# Fitting an antibody to an Imm33-like domain

A tryptophan, the largest of the amino acids, sits on a strand of our target, a bacterial Imm33-like domain-containing protein. The site around it mixes hydrophobic side chains with histidines and other polar residues. The binder is an antibody Fv, made of a heavy (VH) and a light (VL) variable domain.

Target sequence: MSIELNQQECCEHYGAQYQPVEQAQLVTISKGIYEGVTPVEGVRYPSPEHMSGWWLTTDEYNGNIDSLVTVHFQHIIEKRPELALYMALPFGYRFNLGGETEHVWFDQEVANESI

Starting design: VH: EVQLVESGGGLVQPGGSLRLSCAASGFTFDDYYMNWVRQAPGKGLEWVGEIYPKEFGYTTHYAESVKGRFTISRDDSKNSLYLQMNSLKTEDTAVYYCARQAKDEDDPYDVIRSFDPWGQGTTVTVSS VL: DIVMTQTPLSLSVTPGQPASISCKSSQSGYDIMLEALLNWVLQKPGQSPQRLIYEVSKRASGVPDRFSGSGSGTDFTLKISRVEAEDVGVYYCMQALDLPTFGQGTKLEIK

Predicted complex (target, then binder):
């Protein structure tokens, strides 16, 4: 089953428009994402065409912005496919995944950010 | 040693066409984004366009000033980048450089959007 | 398109003295995106351009430590602590947040 079909089902479940990320678009990540750390917080900000708008952080991220890197979405599909399932949710969506409780919600203040 | 060598420049009349080539060596050409940048006589640098690697479907983007007239392509089996220029105008007169988008040697997943290296350039003159 | 504005456009410096070049972006970006995307390029007389600084402050291989980059938000600076004769040329800032654009260039000359 393709990731696109699963992403479409995810967006339908939350009543959200399907807004896919292209494989070459950039995702901002913290330490721990490639290592499989959980839980993961994700936030999708409005962004330029080369950026997906997604920020993915773990509890190992302590707010030091210099510790963040940008990677192609393709590598998120390869390393964390369970997160990629949620990443077609539109700008303004947030999640907390892989903890004892999982939460996905729309944040109007995020959707209204200007870059 | 990583090298980029442009060729195919010359004199052409307005409305004409010209094809530039960039021969790459010393690196795995298939894996890199490639770019064209130009410099009109006595002027600054102007980005012309880019082409993505095969992994990302050879997607291209162009500066507005050349969109619809210029086409970037690549042949990975020949380690070559091309710029097809049609409907040329006098304002297209410039030295044309090819440029490779850099990569982080220590972290191949970390995306760097800078150009290294640049070729030596090939001169295009559009004049009646 | 994001406009990059450099000042000054021309600079004449006595050897051994410092130099400073300013670059201002028309686009306010998220800090980390700008830190990943702001570059300085040097074109020496009769030569092709070469990468000097990337990601605001990182020196390209072989670039002397008398060159330093700094800045945040929309305002960026290239400094040369002690100008030498081989530093002559035109310095360009370049952003790659969106489609790449260059500043107008700053010509550095020796007095």

Residues are numbered sequentially along each chain, without an antibody numbering scheme. Every interface here is a computer model, and the effects on binding are predicted from those models rather than measured.

At the start, that tryptophan, target W55, lies against VL I32 in the loop CDR-L1. The heavy chain's loops gather around target H72, which touches VH Y33, F56 and V111. Each mutant is built on the running best and compared with it, beginning with the starting design.

## 1. VH D110K

VH D110, in CDR-H3, rests against target V69. Replacing it with lysine is expected to enhance affinity, and the mutation is kept. The lysine touches the same valine and shows no new salt bridge, so the contacts do not explain the predicted gain.

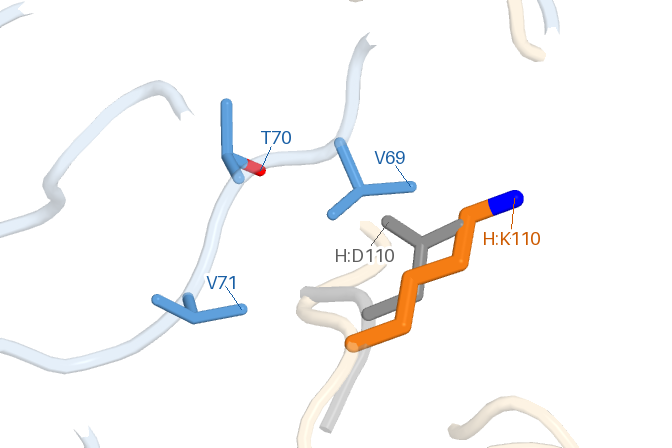
VH D110K beside target V69, T70 and V71, with the old side chain in gray, the new one in orange and target residues in blue. Dashes in these pictures mark polar contacts in a single prediction; some don't hold up in repeat predictions, and the text doesn't count them.

## 2. VH V111T and VL Y30W

VH V111 nestles among target L26, T70, V71 and H72, its backbone hydrogen-bonded to that of T70. VL Y30, in CDR-L1, lies against target P46, S47, P48, S114 and I115 and hydrogen-bonds to the P46 backbone.

The pair brings a large predicted loss and is dropped. The antibody can no longer be placed reliably on the target. Threonine may put a hydroxyl where a nonpolar group fits better, but this mutant cannot separate the two changes.

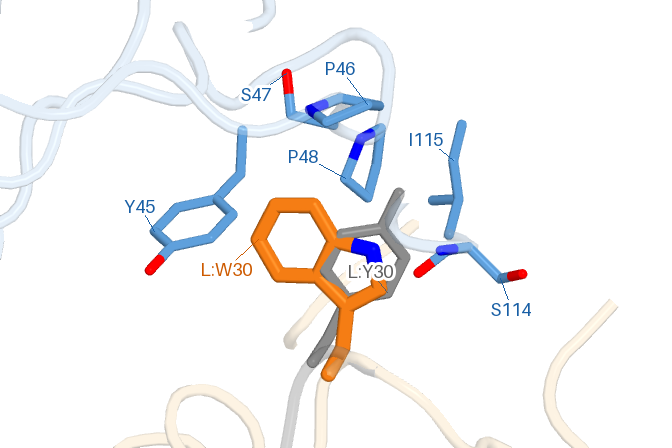
VL Y30W with target Y45 through P48, S114 and I115.

## 3. VH V111S and VL D31K

Serine now replaces the valine beside target L26 and V71, while lysine replaces VL D31, which has no consistent partner on the target. Together they are expected to hurt badly, and neither is kept. Again there is no trustworthy model of the complex. Both mutants with a polar residue at VH 111 fare poorly, which suggests a need for hydrophobic packing, although each carries a second mutation.

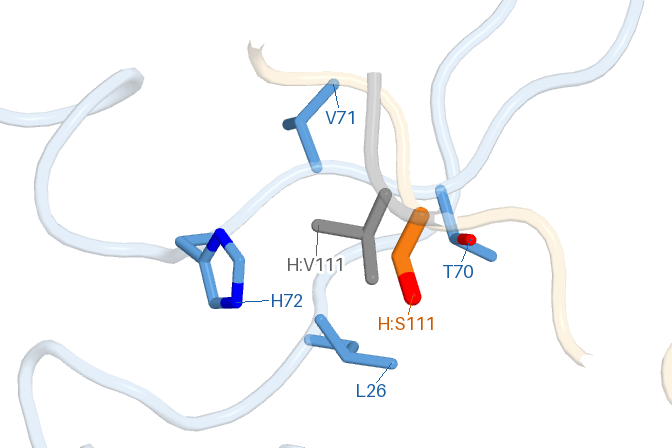
VH V111S among target L26, T70, V71 and H72.

## 4. VL L99D

VL L99, in CDR-L3, only grazes target H50. Aspartate here is expected to help, so it joins the running best. Its contact with the histidine is just as faint, and elsewhere VH V111 loses a hydrogen bond to target T70. A carboxylate may suit the neighborhood of a histidine better than leucine does, but the contacts offer no clear reason.

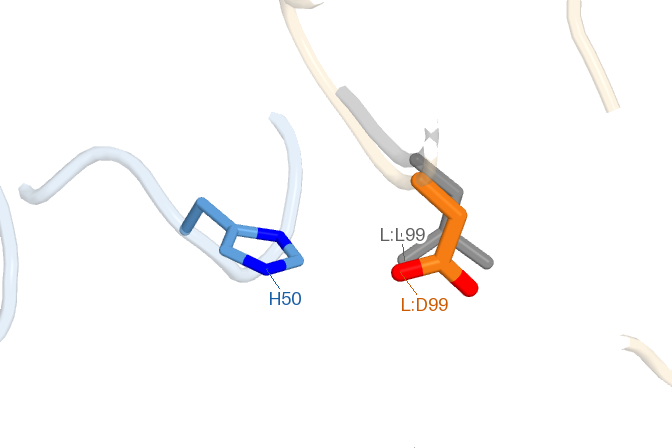
VL L99D near target H50.

## 5. VH F56T

The ring of VH F56, in CDR-H2, covers target Q23, A24, H72 and Q74. Trading it for threonine is expected to reduce affinity sharply, and phenylalanine stays. No dependable binding arrangement emerges. A short, branched side chain probably cannot span the surface that the ring covers.

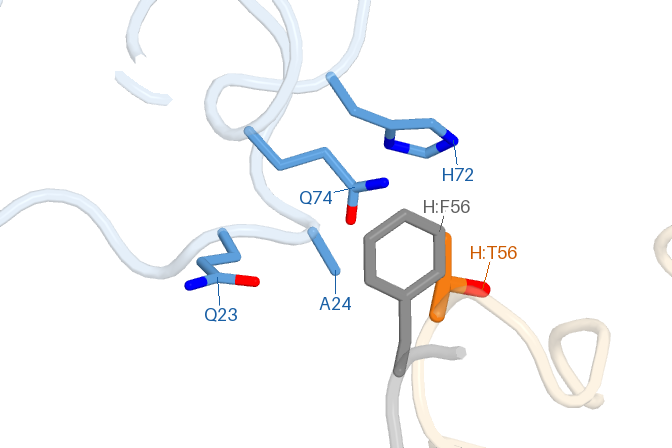
VH F56T with target Q23, A24, H72 and Q74.

## 6. VH F56R

The same phenylalanine, lying across target A24 and H72, becomes arginine. The predicted loss is large, and the running best is unchanged. The modelled complex is too uncertain to read contacts from. Length alone seems insufficient, perhaps because a flexible, charged chain is a poor substitute for a rigid, nonpolar face.

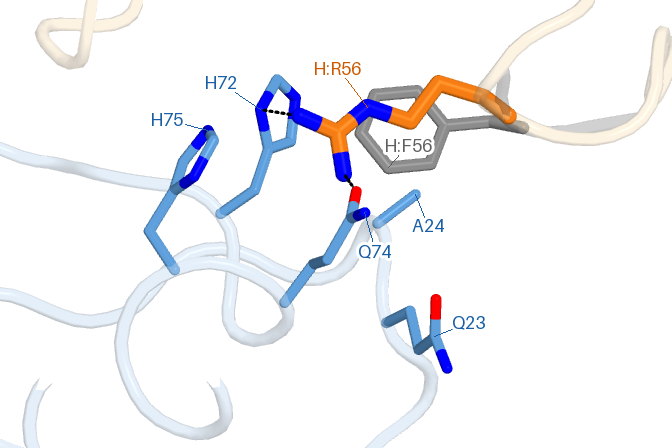
VH F56R with target Q23, A24, H72, Q74 and H75.

## 7. VL L37F

VL L37, in CDR-L1, leans on target M51. Phenylalanine gives a predicted gain and is carried forward.

The ring keeps target M51 and also reaches L26 and T70. Elsewhere, VL I32 and M33 form backbone hydrogen bonds with the backbone of target I115, and VH V111 recovers its lost bond to target T70. The larger side chain probably fills hydrophobic space that leucine leaves open, and may help settle the loop.

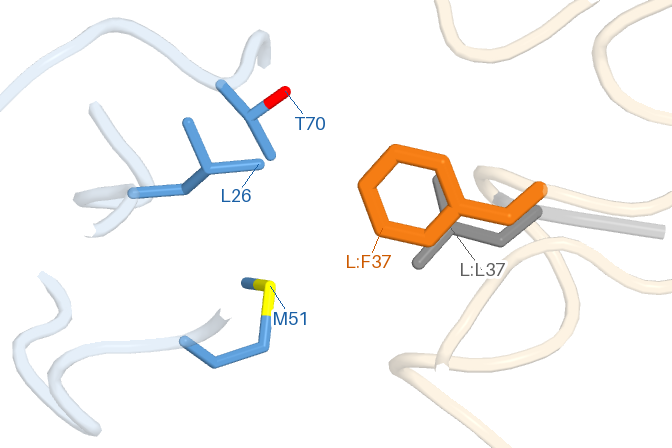
VL L37F beside target L26, M51 and T70.

## 8. VL E35Q and VL A36F

Neither VL E35 nor VL A36, both in CDR-L1, keeps steady contact with the target. Changing them to glutamine and phenylalanine is expected to enhance affinity, and both enter the running best.

VL Q35 only brushes target I65, whereas VL F36 settles against target T28, W55, I65, L68 and T70. Covering this largely hydrophobic patch is a plausible source of the gain, though removing the glutamate's charge could also contribute.

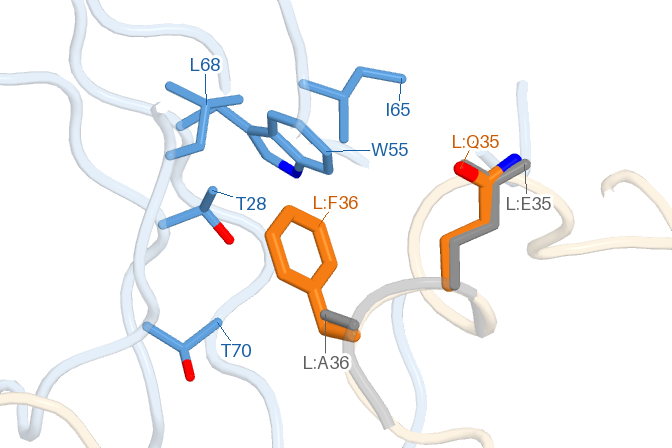
VL E35Q and A36F with target T28, W55, I65, L68 and T70.

## 9. VL Y30W

Tryptophan is tried on its own at VL Y30, which now touches target S47, P48, S114 and I115. Predicted affinity is about the same, so tyrosine remains.

The tryptophan keeps those partners, adds target P46, and hydrogen-bonds to the backbones of P46 and S114. VL M33 shifts from target S47 to M51. This tolerance points to VH V111T as the likelier cause of the loss in mutant 2, although the surrounding design has since changed.

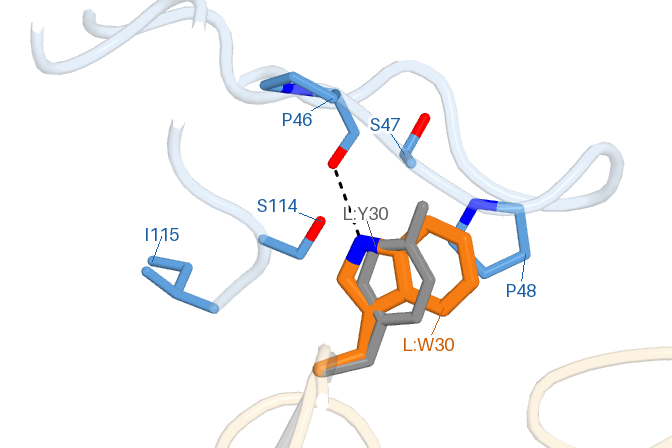
VL Y30W beside target P46, S47, P48, S114 and I115.

## 10. VH F56Y

Tyrosine adds a hydroxyl to the ring that covers target Q23, A24, H72 and Q74. It is expected to make little difference and is not adopted. The ring holds its contacts, and new hydrogen bonds form to target H72 and Q74. Those bonds may only repay the cost of taking the hydroxyl out of water. Set beside threonine and arginine, tyrosine suggests that the aromatic ring is what matters.

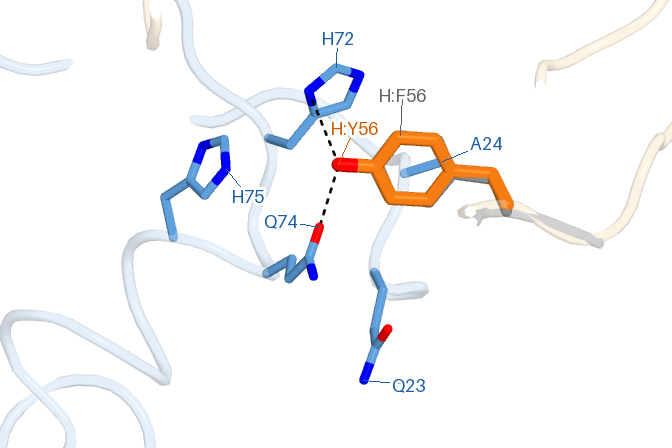
VH F56Y with target Q23, A24, H72, Q74 and H75.

## 11. VH Y33P and VL F37N

VH Y33, in CDR-H1, hydrogen-bonds to target H72, while VL F37 presses against target L26 and M51. This combination is expected to hurt and is set aside.

Proline makes no lasting contact, and asparagine merely skims target H50. Hydrogen bonds from VH E50 to target H50 and from VH E55 to target Q74 disappear, and VH E55 ends up near the like charge of target E78. Either mutation could be responsible, as one removes a hydrogen bond and the other hydrophobic packing.

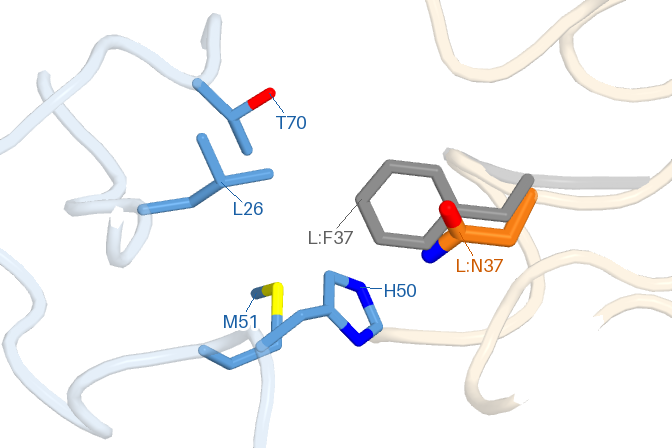
VL F37N with target L26, H50, M51 and T70.

## 12. VL F36S and VL D99L

Serine replaces the ring on the patch around target W55, and VL D99, at the edge of target H50, reverts to leucine. The result is a predicted loss, so the running best stands.

Serine loses touch with the patch, leucine hardly meets the histidine, and VH E50 no longer hydrogen-bonds to target H50. Uncovering the patch is probably costly, but the reversion also undoes an earlier predicted gain.

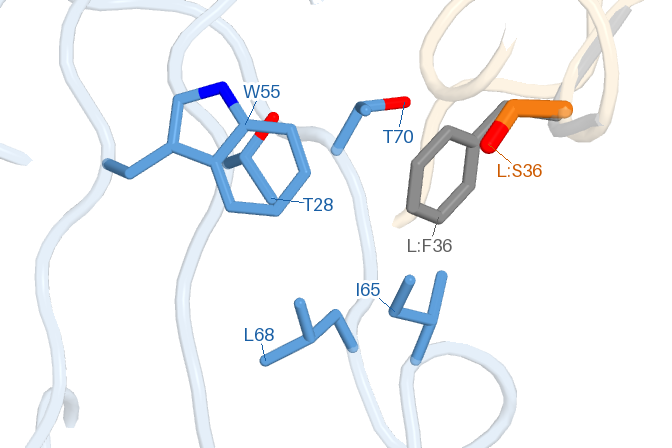
VL F36S with target T28, W55, I65, L68 and T70.

## 13. VL D31L

VL D31 now makes glancing contact with I115, the target's last residue. Leucine leaves predicted affinity essentially unchanged, and aspartate is retained. The new side chain only brushes target S114 and I115, so it probably buries too little surface to matter.

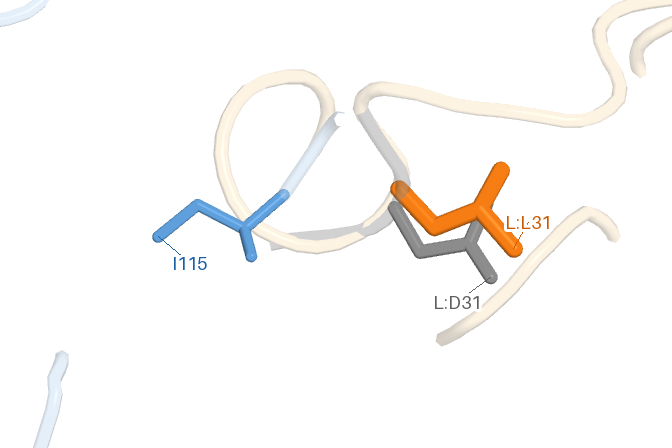
VL D31L near target I115.

## 14. VL F36Y

VL F36 sits against target T28, W55, I65, L68 and T70. Tyrosine is expected neither to help nor to hurt appreciably, leaving phenylalanine in place. The new ring packs against only I65 and L68 on the target, but it gains a hydrogen bond to the I65 backbone. That bond may offset the narrower packing.

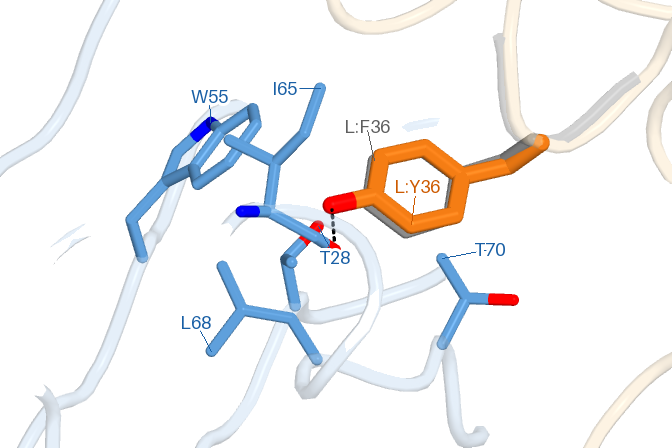
VL F36Y with target T28, W55, I65, L68 and T70.

## 15. VH F56T and VL F37W

Threonine replaces the VH ring over target Q23, A24, H72 and Q74, and tryptophan replaces the VL ring on target L26 and M51. The two are expected to reduce affinity, and neither is carried forward.

VH T56 reaches only target A24. VL W37 keeps the old partners and adds target H50 and T70, while VH E50 loses its hydrogen bond to that histidine. Given mutant 5, threonine is the likely liability, and the effect of tryptophan alone is unknown.

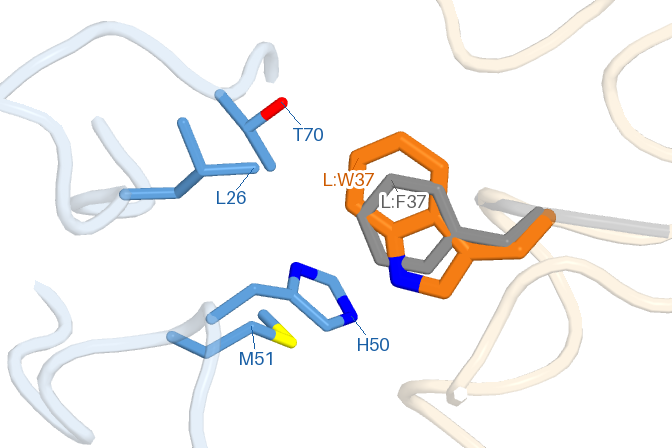
VL F37W beside target L26, H50, M51 and T70.

## 16. VH V111M

VH V111 fits against target L26, V71 and H72, with its backbone bonded to target T70. Methionine produces a predicted loss, so valine stays.

Methionine preserves all these interactions, so the local contacts do not explain the result. Farther off, target H50 loses its hydrogen bond to VH E50 and gains one to the backbone of VL L97. The longer, more flexible side chain may fit less snugly and nudge the interface.

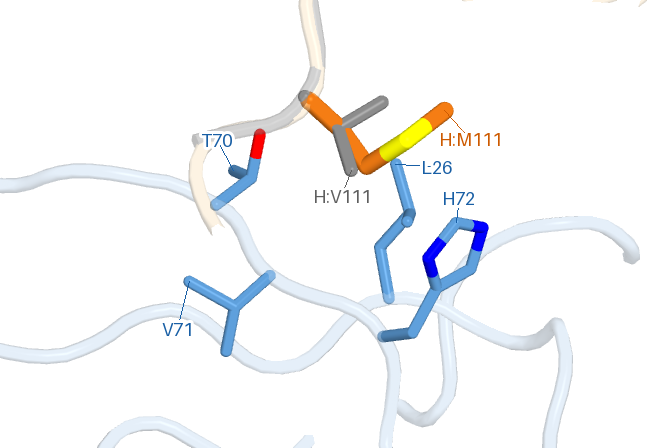
VH V111M among target L26, T70, V71 and H72.

## What this target wants from a binder

The best design overall is mutant 8, which carries VH D110K with VL E35Q, A36F, L37F and L99D. Its interface is modelled with confidence, and it shows a large predicted gain over the start.

Final design: VH: EVQLVESGGGLVQPGGSLRLSCAASGFTFDDYYMNWVRQAPGKGLEWVGEIYPKEFGYTTHYAESVKGRFTISRDDSKNSLYLQMNSLKTEDTAVYYCARQAKDEDDPYKVIRSFDPWGQGTTVTVSS VL: DIVMTQTPLSLSVTPGQPASISCKSSQSGYDIMLQFFLNWVLQKPGQSPQRLIYEVSKRASGVPDRFSGSGSGTDFTLKISRVEAEDVGVYYCMQALDDPTFGQGTKLEIK

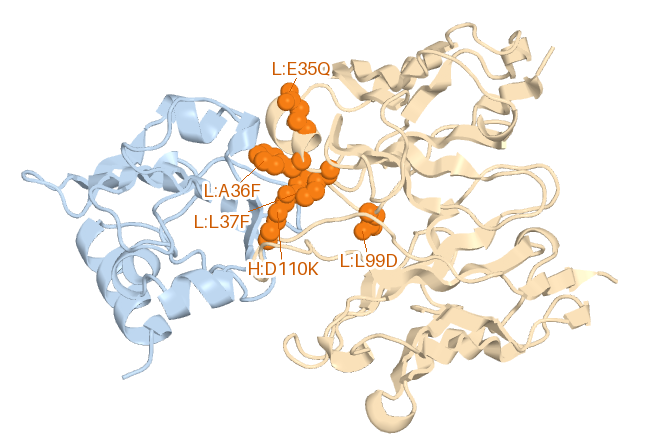
The whole final complex, with the target in pale blue, the binder in pale orange and side chains that differ from the start as orange spheres.

On the heavy chain, the predictions favor an aromatic ring at VH 56, either phenylalanine or tyrosine, over target Q23, A24, H72 and Q74. They also favor a compact, hydrophobic valine at VH 111, where the backbone pairs with target T70. Hydrogen bonds from VH Y33, E50 and E55 accompany this packing, and lysine is preferred to aspartate at VH 110.

On the light chain, they favor phenylalanine at VL 37 against target L26 and M51, and phenylalanine or tyrosine at VL 36 near target I65 and L68. VL I32 and M33 rest on target W55 and hold target I115 through their backbones. Aspartate is preferred to leucine at VL 99, while VL 30 tolerates tryptophan and VL 31 tolerates leucine.

The predictions argue against threonine or arginine at VH 56 and methionine at VH 111. Small polar residues at VH 111, VL 36 and VL 37 also look unfavorable, though that evidence comes only from paired mutations. Across these variants, extra hydrogen bonds on an already seated ring bring no clear predicted benefit, and the favored designs cover the target's hydrophobic patches with side chains that fit them.